# Recognition of an ABM domain protein by a helical minibinder

The target was an ABM domain-containing protein from Gammaproteobacteria, possibly represented by just one domain.

Target sequence: MRHPYTPQRPAGVSAPPALPLLVPLAQRRIHVEEAESMPAFNRASHLVSIRARSGQSHRLGLRLQELAQAGQAAPGCLRYELRQADGDADLWLLHSEWSDEAAMQAYLSGDAQRVFAEVLWQALAATLDVQERPF

Starting 68-residue binder: NEEIRQYRRLIYDLFKSFLKQRKEIRKTAKSDEEERRKFREAFERYLKLFDKFRPELKKAEREARAAQ

Co-folded model of the target and the binder:
């Protein structure tokens, strides 16, 4: 039928950056105690905005519903909501809220990231943008 | 544990870097073939790094839990 990925635009690309393996981590031991002293300010949120490729919105939605079900069960998840944007059936929004940044980062460093990368590779999604914040 | 927190952020930042690379490839590739090739290379690089670091993070998480 069609390829999983269909390129849209031309032009050359330089090598991207990021050598994450060179980050031996900070060894401070303050994170737990600070979280306990400010529980109301430890909440975190994450928004994924995903635009389906033409004709793929239903298939993308089915894939995102499966992801949302897994996310709703993740430790520390207070809310995980999937919806289509008003007036735009191709724009999908995933909004989640977490008890603290650690719970959100445990989720965001897990298998959900592969699903997001895969929907782009499989040409279900045309664009995908993420925003996160401590809440 | 600060090490676990920083590995989690690092792994998530790999994904954000992949998204940035894809956007740049879409803007600058000279042909559909070049775009497909560069996107495949970026995607494969992302998966390789994810598969390299995620087991290390899971091991560190297991060890921290066992020490409780």
């Amino acid at each position: 039928m069609r390829h999983p990925y269909t390129p849209q635009r031309p032009a050359g690309v330089s090598a991207p950056p990021a050598l994450p393996l060179l980050v031996p981590l900070a060894q401070r031991r303050i994170h737990v105690e600070e979280a306990e002293s400010m529980p109301a300010f430890n909440r975190a949120s994450h928004l994924v905005s995903i635009r389906a490729r033409s004709g793929q919105s239903h298939r993308l939605g089915l894939r995102l519903q499966e992801l949302a079900q897994a996310g709703q069960a993740a430790p520390g998840c207070l809310r995980y909501e999937l919806r289509q944007a008003d007036g735009d059936a191709d724009l999908w929004l995933l909004h989640s809220e977490w008890s603290d940044e650690a719970a959100m980062q445990a989720y965001l460093s897990g298998d959900a990231q592969r699903v997001f990368a895969e929907v782009l590779w499989q040409a279900l999604a045309a664009t995908l943008d993420v925003q996160e914040r401590p809440f | 544990n600060e090490e676990i927190r920083q590995y989690r952020r690092l792994i998530y930042d790999l994904f954000k870097s992949f998204l940035k690379q894809r956007k740049e490839i879409r803007k600058t590739a000279k042909s559909d073939e070049e775009e497909r090739r560069k996107f495949r290379e970026a995607f494969e690089r992302y998966l390789k790094l994810f598969d390299k670091f995620r087991p290390e993070l899971k091991k560190a998480e297991r060890e921290a839990r066992a020490a409780q």

The target's site combined a helical stretch, from E101 to W121, with strand residues H46, A126 to V130, and E132. Two binder helices lay against it. Each mutant was compared with the parent, the best design up to that point. All structures and outcomes were computed, and none was verified by experiment.

## 1. L19W

The L19W variant was predicted to be a much weaker binder than the parent. In helix 1, leucine had rested on target L128 and V130; tryptophan exchanged V130 for L120. The binder shifted, and its Y12 lost a hydrogen bond to target H46, suggesting that the indole was too bulky to fit without disturbing other contacts.

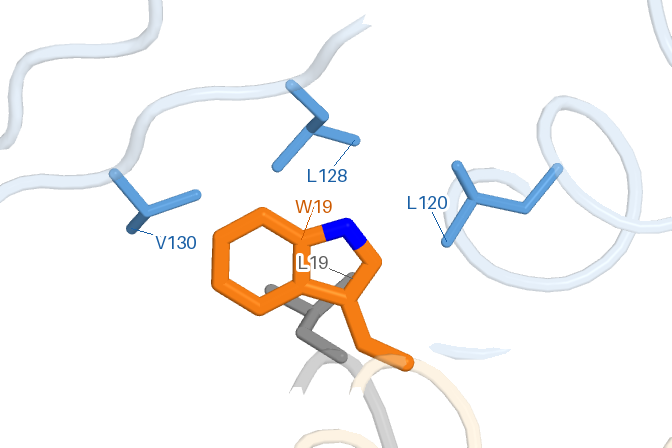
L19W beside target L120, L128 and V130, with the old side chain gray, the new one orange and target residues blue. Only one of the repeated predictions is pictured each time, with dashes for its possible hydrogen bonds; the text goes by what most predictions agree on, which may be fewer bonds.

## 2. I11F+T28Y+K30Y

Computationally, the binder carrying I11F+T28Y+K30Y bound far less favorably than the parent. Of the three, only I11 had made steady contacts, lying against target S109 and hydrogen-bonding through its backbone to target Q113. Crowding there was plausible, but no reliable complex emerged to show it.

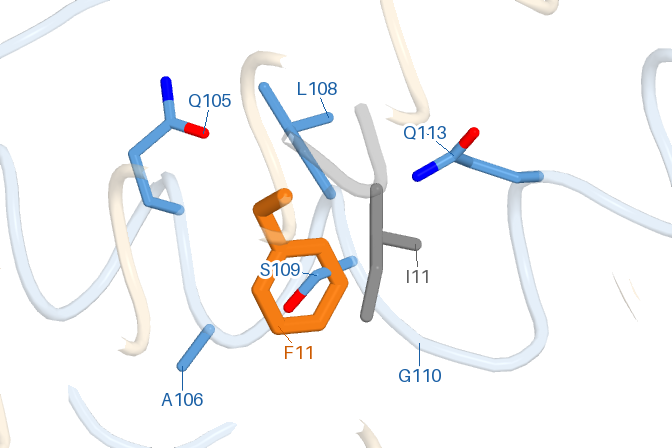
I11F overlaid on the parent's pose, near target S109 and Q113.

## 3. R8F+S31D+F39A

After R8F+S31D+F39A, the binder showed a large loss in predicted affinity. F8 retained arginine's contacts with target Q105, A106 and S109, while loop residue D31 made no lasting contact. Alanine at 39 gave up most of a hydrophobic contact with target Y5, L120 and W121. The binder moved and its Y12 lost both hydrogen bonds, though no single substitution could be blamed.

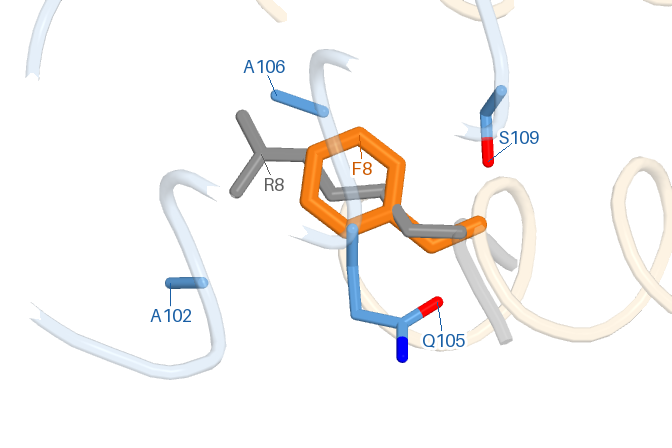
R8F beside target Q105, A106 and S109.

## 4. E34R

The E34R variant was modelled as a much weaker binder than the parent. This helix 2 glutamate had no persistent partner on the target, yet reversing its charge left the binding mode uncertain. The contacts offered no explanation.

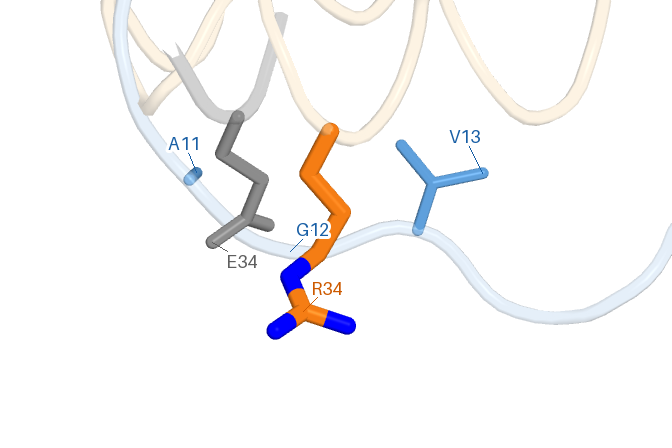
E34R overlaid on the parent's pose, near target A11, G12 and V13.

## 5. N1R+E3S+E35K

In the calculations, N1R+E3S+E35K compared very unfavorably with the parent. Binder positions 1 and 3 stayed clear of the target. E35 had hydrogen-bonded to target Y5 and touched P7, whereas K35 met target F135 in a different binding arrangement. All three substitutions made the binder more positive, but their effects could not be separated.

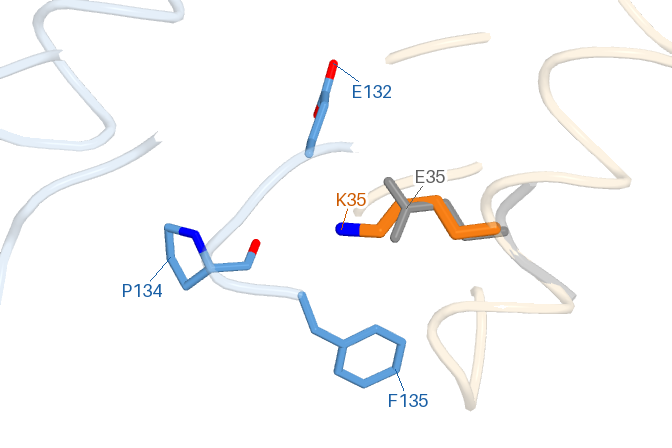
E35K near target E132, P134 and F135, with the parent overlaid on the mutant's pose.

## 6. R8L

After R8L, predicted affinity fell sharply. The arginine in helix 1 had lain along target Q105, A106 and S109, and with leucine the binder could not be placed reliably. A long side chain with a polar tip may have suited this partly polar surface better than a short, branched one.

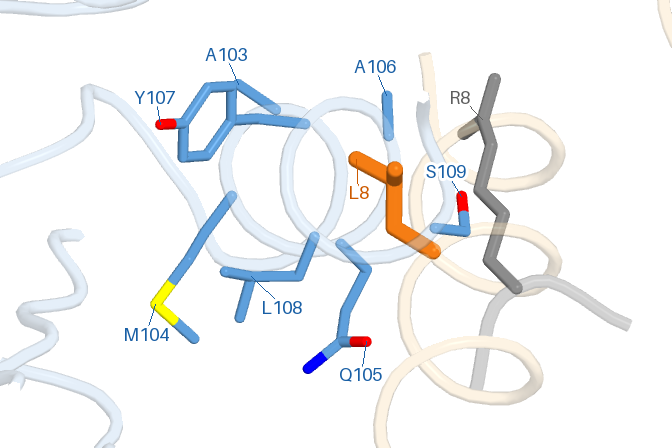
R8L overlaid on the parent's pose, near target Q105, A106 and S109.

## 7. F18A

The F18A variant was expected to bind much more weakly than the parent. Removing the ring ended its contact with target A117. The binder shifted, also parting its F15 from target L128 and its K16 from target V130, so F18 may have helped position helix 1 as a whole.

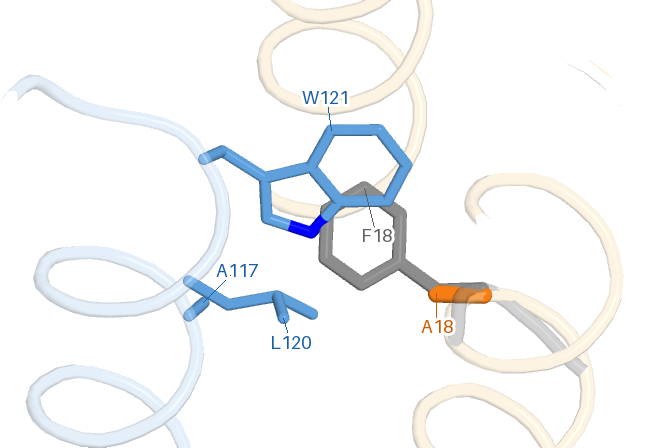
F18A near target A117, L120 and W121.

## 8. R9E+L19F+R36K

Computationally, R9E+L19F+R36K bound far less favorably than the parent, and no dependable structure resulted. Binder R9 had formed a salt bridge with target E101, L19 had covered target L128 and V130, and R36 had met target Y5 and P7. Charge repulsion at 9 and excess bulk at 19 were both possible causes.

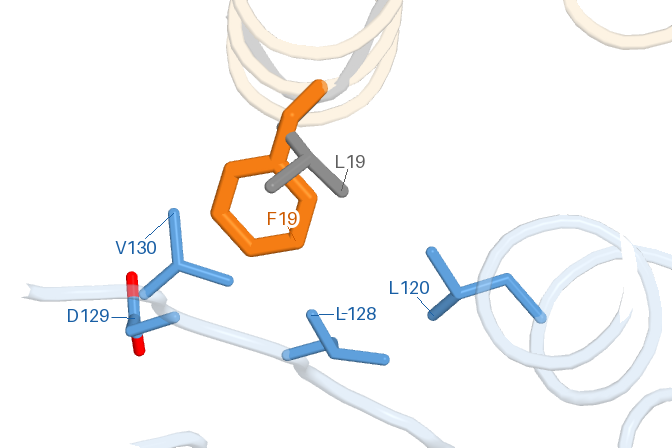
L19F overlaid on the parent's pose, near target L120, L128 and V130.

## 9. R40K+F43H+L47I

After R40K+F43H+L47I, the binder showed a gain in predicted affinity. In helix 2, K40 and H43 both stayed against target W121, whose indole can accommodate a cation or another ring. Position 43 lost target A117, and position 47 lost a marginal contact with target R114. The binder shifted, bringing its R26 onto target T127 while loosening several other helix 1 contacts. These changes did not clearly explain the gain or single out a substitution. All three were carried forward as the new parent.

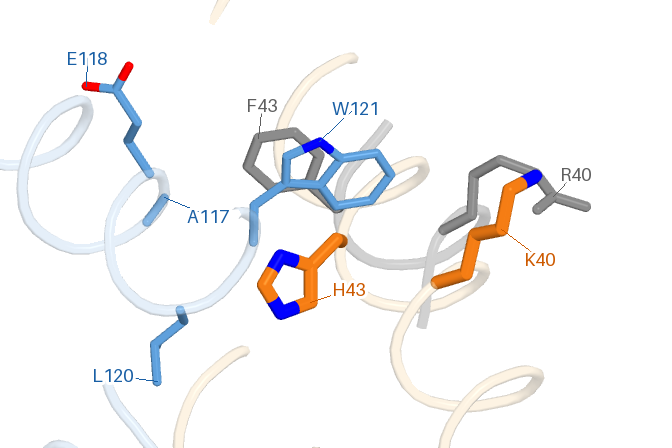
F43H and R40K near target A117 and W121.

## 10. Y12F+R22K+D51N

The Y12F+R22K+D51N variant was predicted to be a weaker binder than the new parent. Each substitution removed a polar interaction. F12 still touched target L108 but lacked the hydroxyl for bonding to target H46 and E132. K22 lost arginine's hydrogen bond to the target A126 backbone, and neutral N51 lost the salt bridge to target R114. Any of these could have contributed.

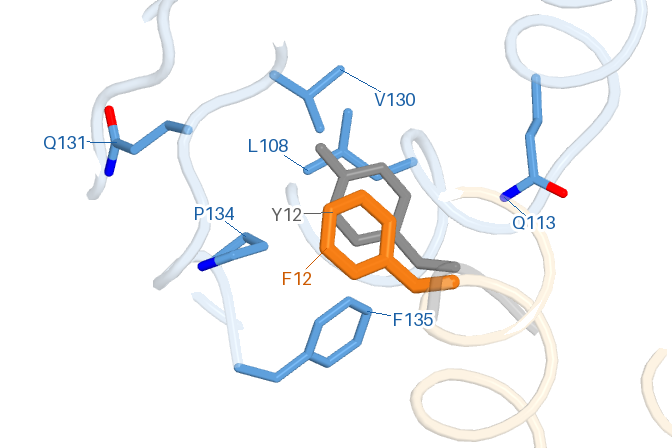
Y12F near target L108, P134 and F135, with the parent overlaid on the mutant's pose.

## 11. F15I

As modelled, the binder carrying F15I bound far less favorably than the parent. Phenylalanine had spanned target Q113, F116 and L128, bridging helix and strand. The mutant found no well-defined position, perhaps because a shorter, β-branched side chain could not fill that space.

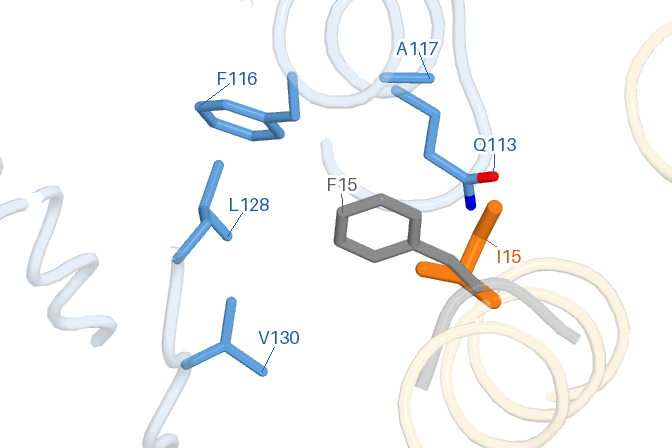
F15I overlaid on the parent's pose, near target Q113, F116 and L128.

## 12. H43Y

After H43Y, predicted affinity was about level with the parent's. Tyrosine kept the contact with target W121 and extended to target A117 and E118. The added surface brought no clear benefit, suggesting that either ring sufficed, and histidine was retained.

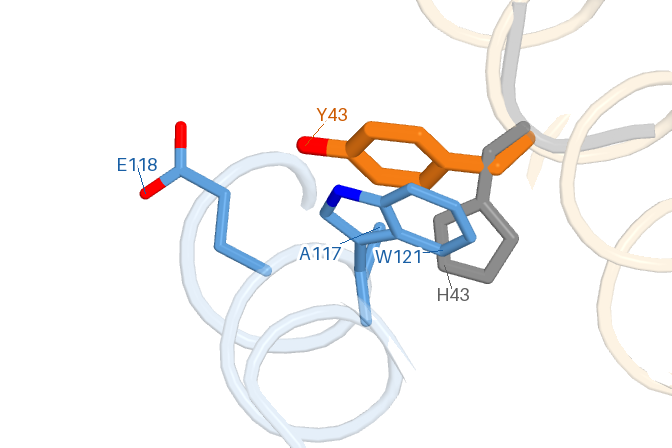
H43Y beside target A117, E118 and W121.

## 13. F50M

The F50M variant was predicted to be a stronger binder than the parent. The helix 2 phenylalanine had pressed against target Q113 and R114, whereas methionine only grazed Q113. As the binder shifted, its K16 regained target V130 and its R54 hydrogen-bonded to target Q113. However, its D51 and R54 lost salt bridges to target R114 and D111, respectively, and R54 approached the like-charged R114. A slimmer, flexible side chain may have let the helices settle better, although the contacts gave a mixed picture. This mutant became the parent.

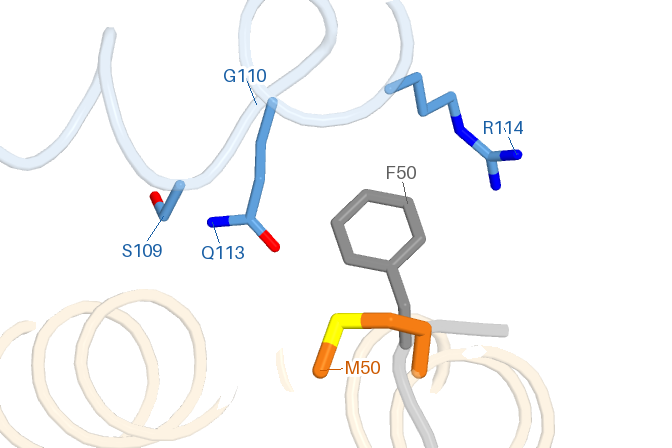
F50M near target Q113 and R114.

## 14. I11S+K16Y+H43L

Computationally, I11S+K16Y+H43L compared very unfavorably with the parent. Binder S11 added hydrogen bonds to target S109 and Q113, but Y16 could not maintain lysine's salt bridge to target E132, and L43 kept target W121 while losing A117. In the shifted complex, binder Y12 also left E132. Losing both polar links to this glutamate may have outweighed the new bonds.

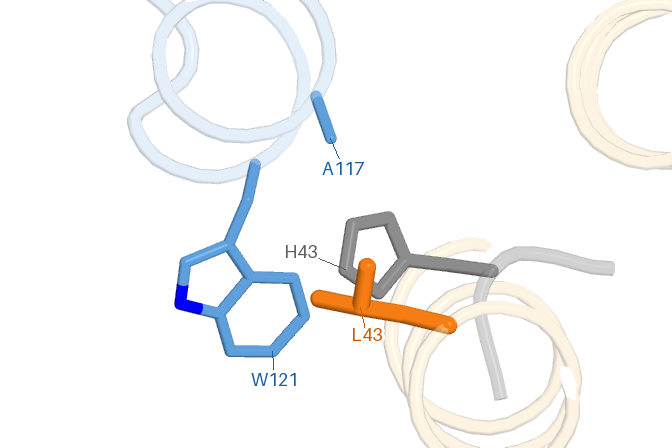
H43L near target A117 and W121.

## 15. R8H+Y12W+F15V

After R8H+Y12W+F15V, the binder showed a large loss in predicted affinity. The original residues had held helix 1 against the target from Q105 to E132. All three replacements instead gathered at target W121, with V15 also touching L120. The binder had docked differently, probably because several anchors changed at once.

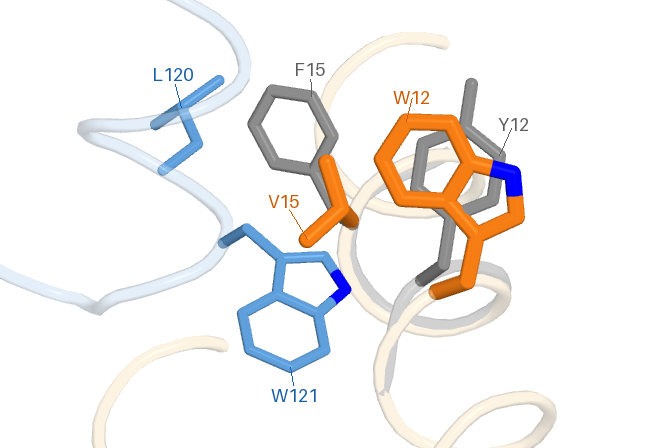
Y12W and F15V near target L120 and W121, with the parent overlaid on the mutant's pose.

## 16. R8L+I11L+Y12F

The R8L+I11L+Y12F variant was modelled as a much weaker binder than the parent, without a trustworthy docked structure. Binder R8 and I11 had shared target S109, and Y12 had hydrogen-bonded to target H46 and E132. R8L alone had been damaging in an earlier parent and may have been sufficient here.

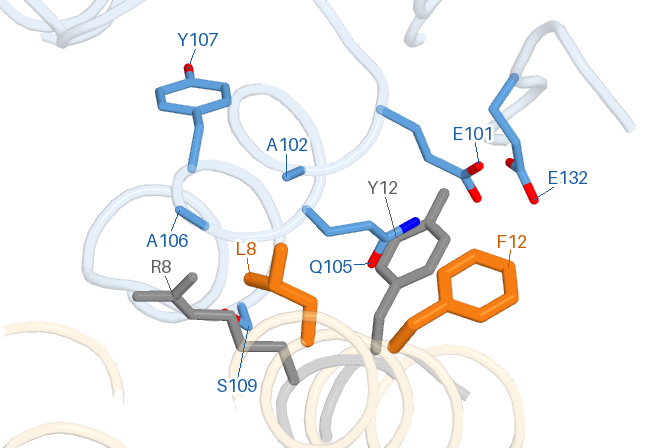
Y12F and R8L overlaid on the parent's pose, near target Q105, S109 and E132.

## What the predictions favored

The best design was mutant 13, carrying R40K+F43H+L47I+F50M. It was predicted to bind better than the starting design, with a confidently modelled interface.

Final sequence: NEEIRQYRRLIYDLFKSFLKQRKEIRKTAKSDEEERRKFKEAHERYIKLMDKFRPELKKAEREARAAQ

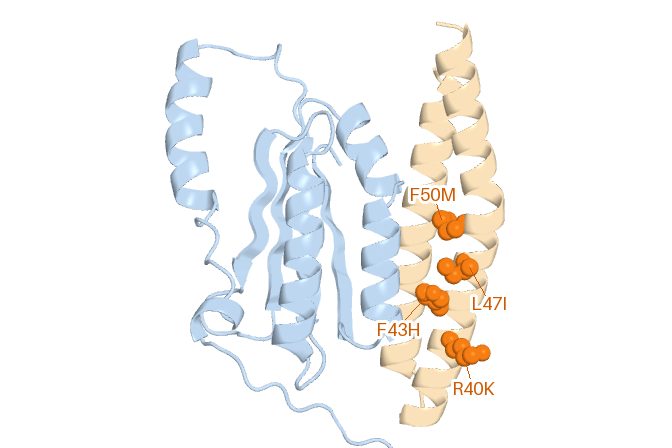
The final complex, with the target pale blue, the binder pale orange and side chains that differ from the start as orange spheres.

The predictions favored conserving helix 1. Single substitutions supported arginine at binder position 8 along target Q105, A106 and S109, phenylalanine at 15 against target F116 and L128, and leucine at 19 over target L128 and V130. Binder F18 also appeared to matter, despite lacking a steady target contact in the final complex. Combined substitutions gave less direct support for a tyrosine hydroxyl at 12, bonded to target H46 and E132, and a positive charge at 16 beside E132.

Helix 2 allowed more variation. The predictions favored lysine at binder position 40 with histidine or tyrosine at 43 against target W121, and methionine over phenylalanine at 50 near target Q113. They argued against leucine at 8, smaller side chains at 15 or 18, extra bulk at 19, and charge reversal at 34.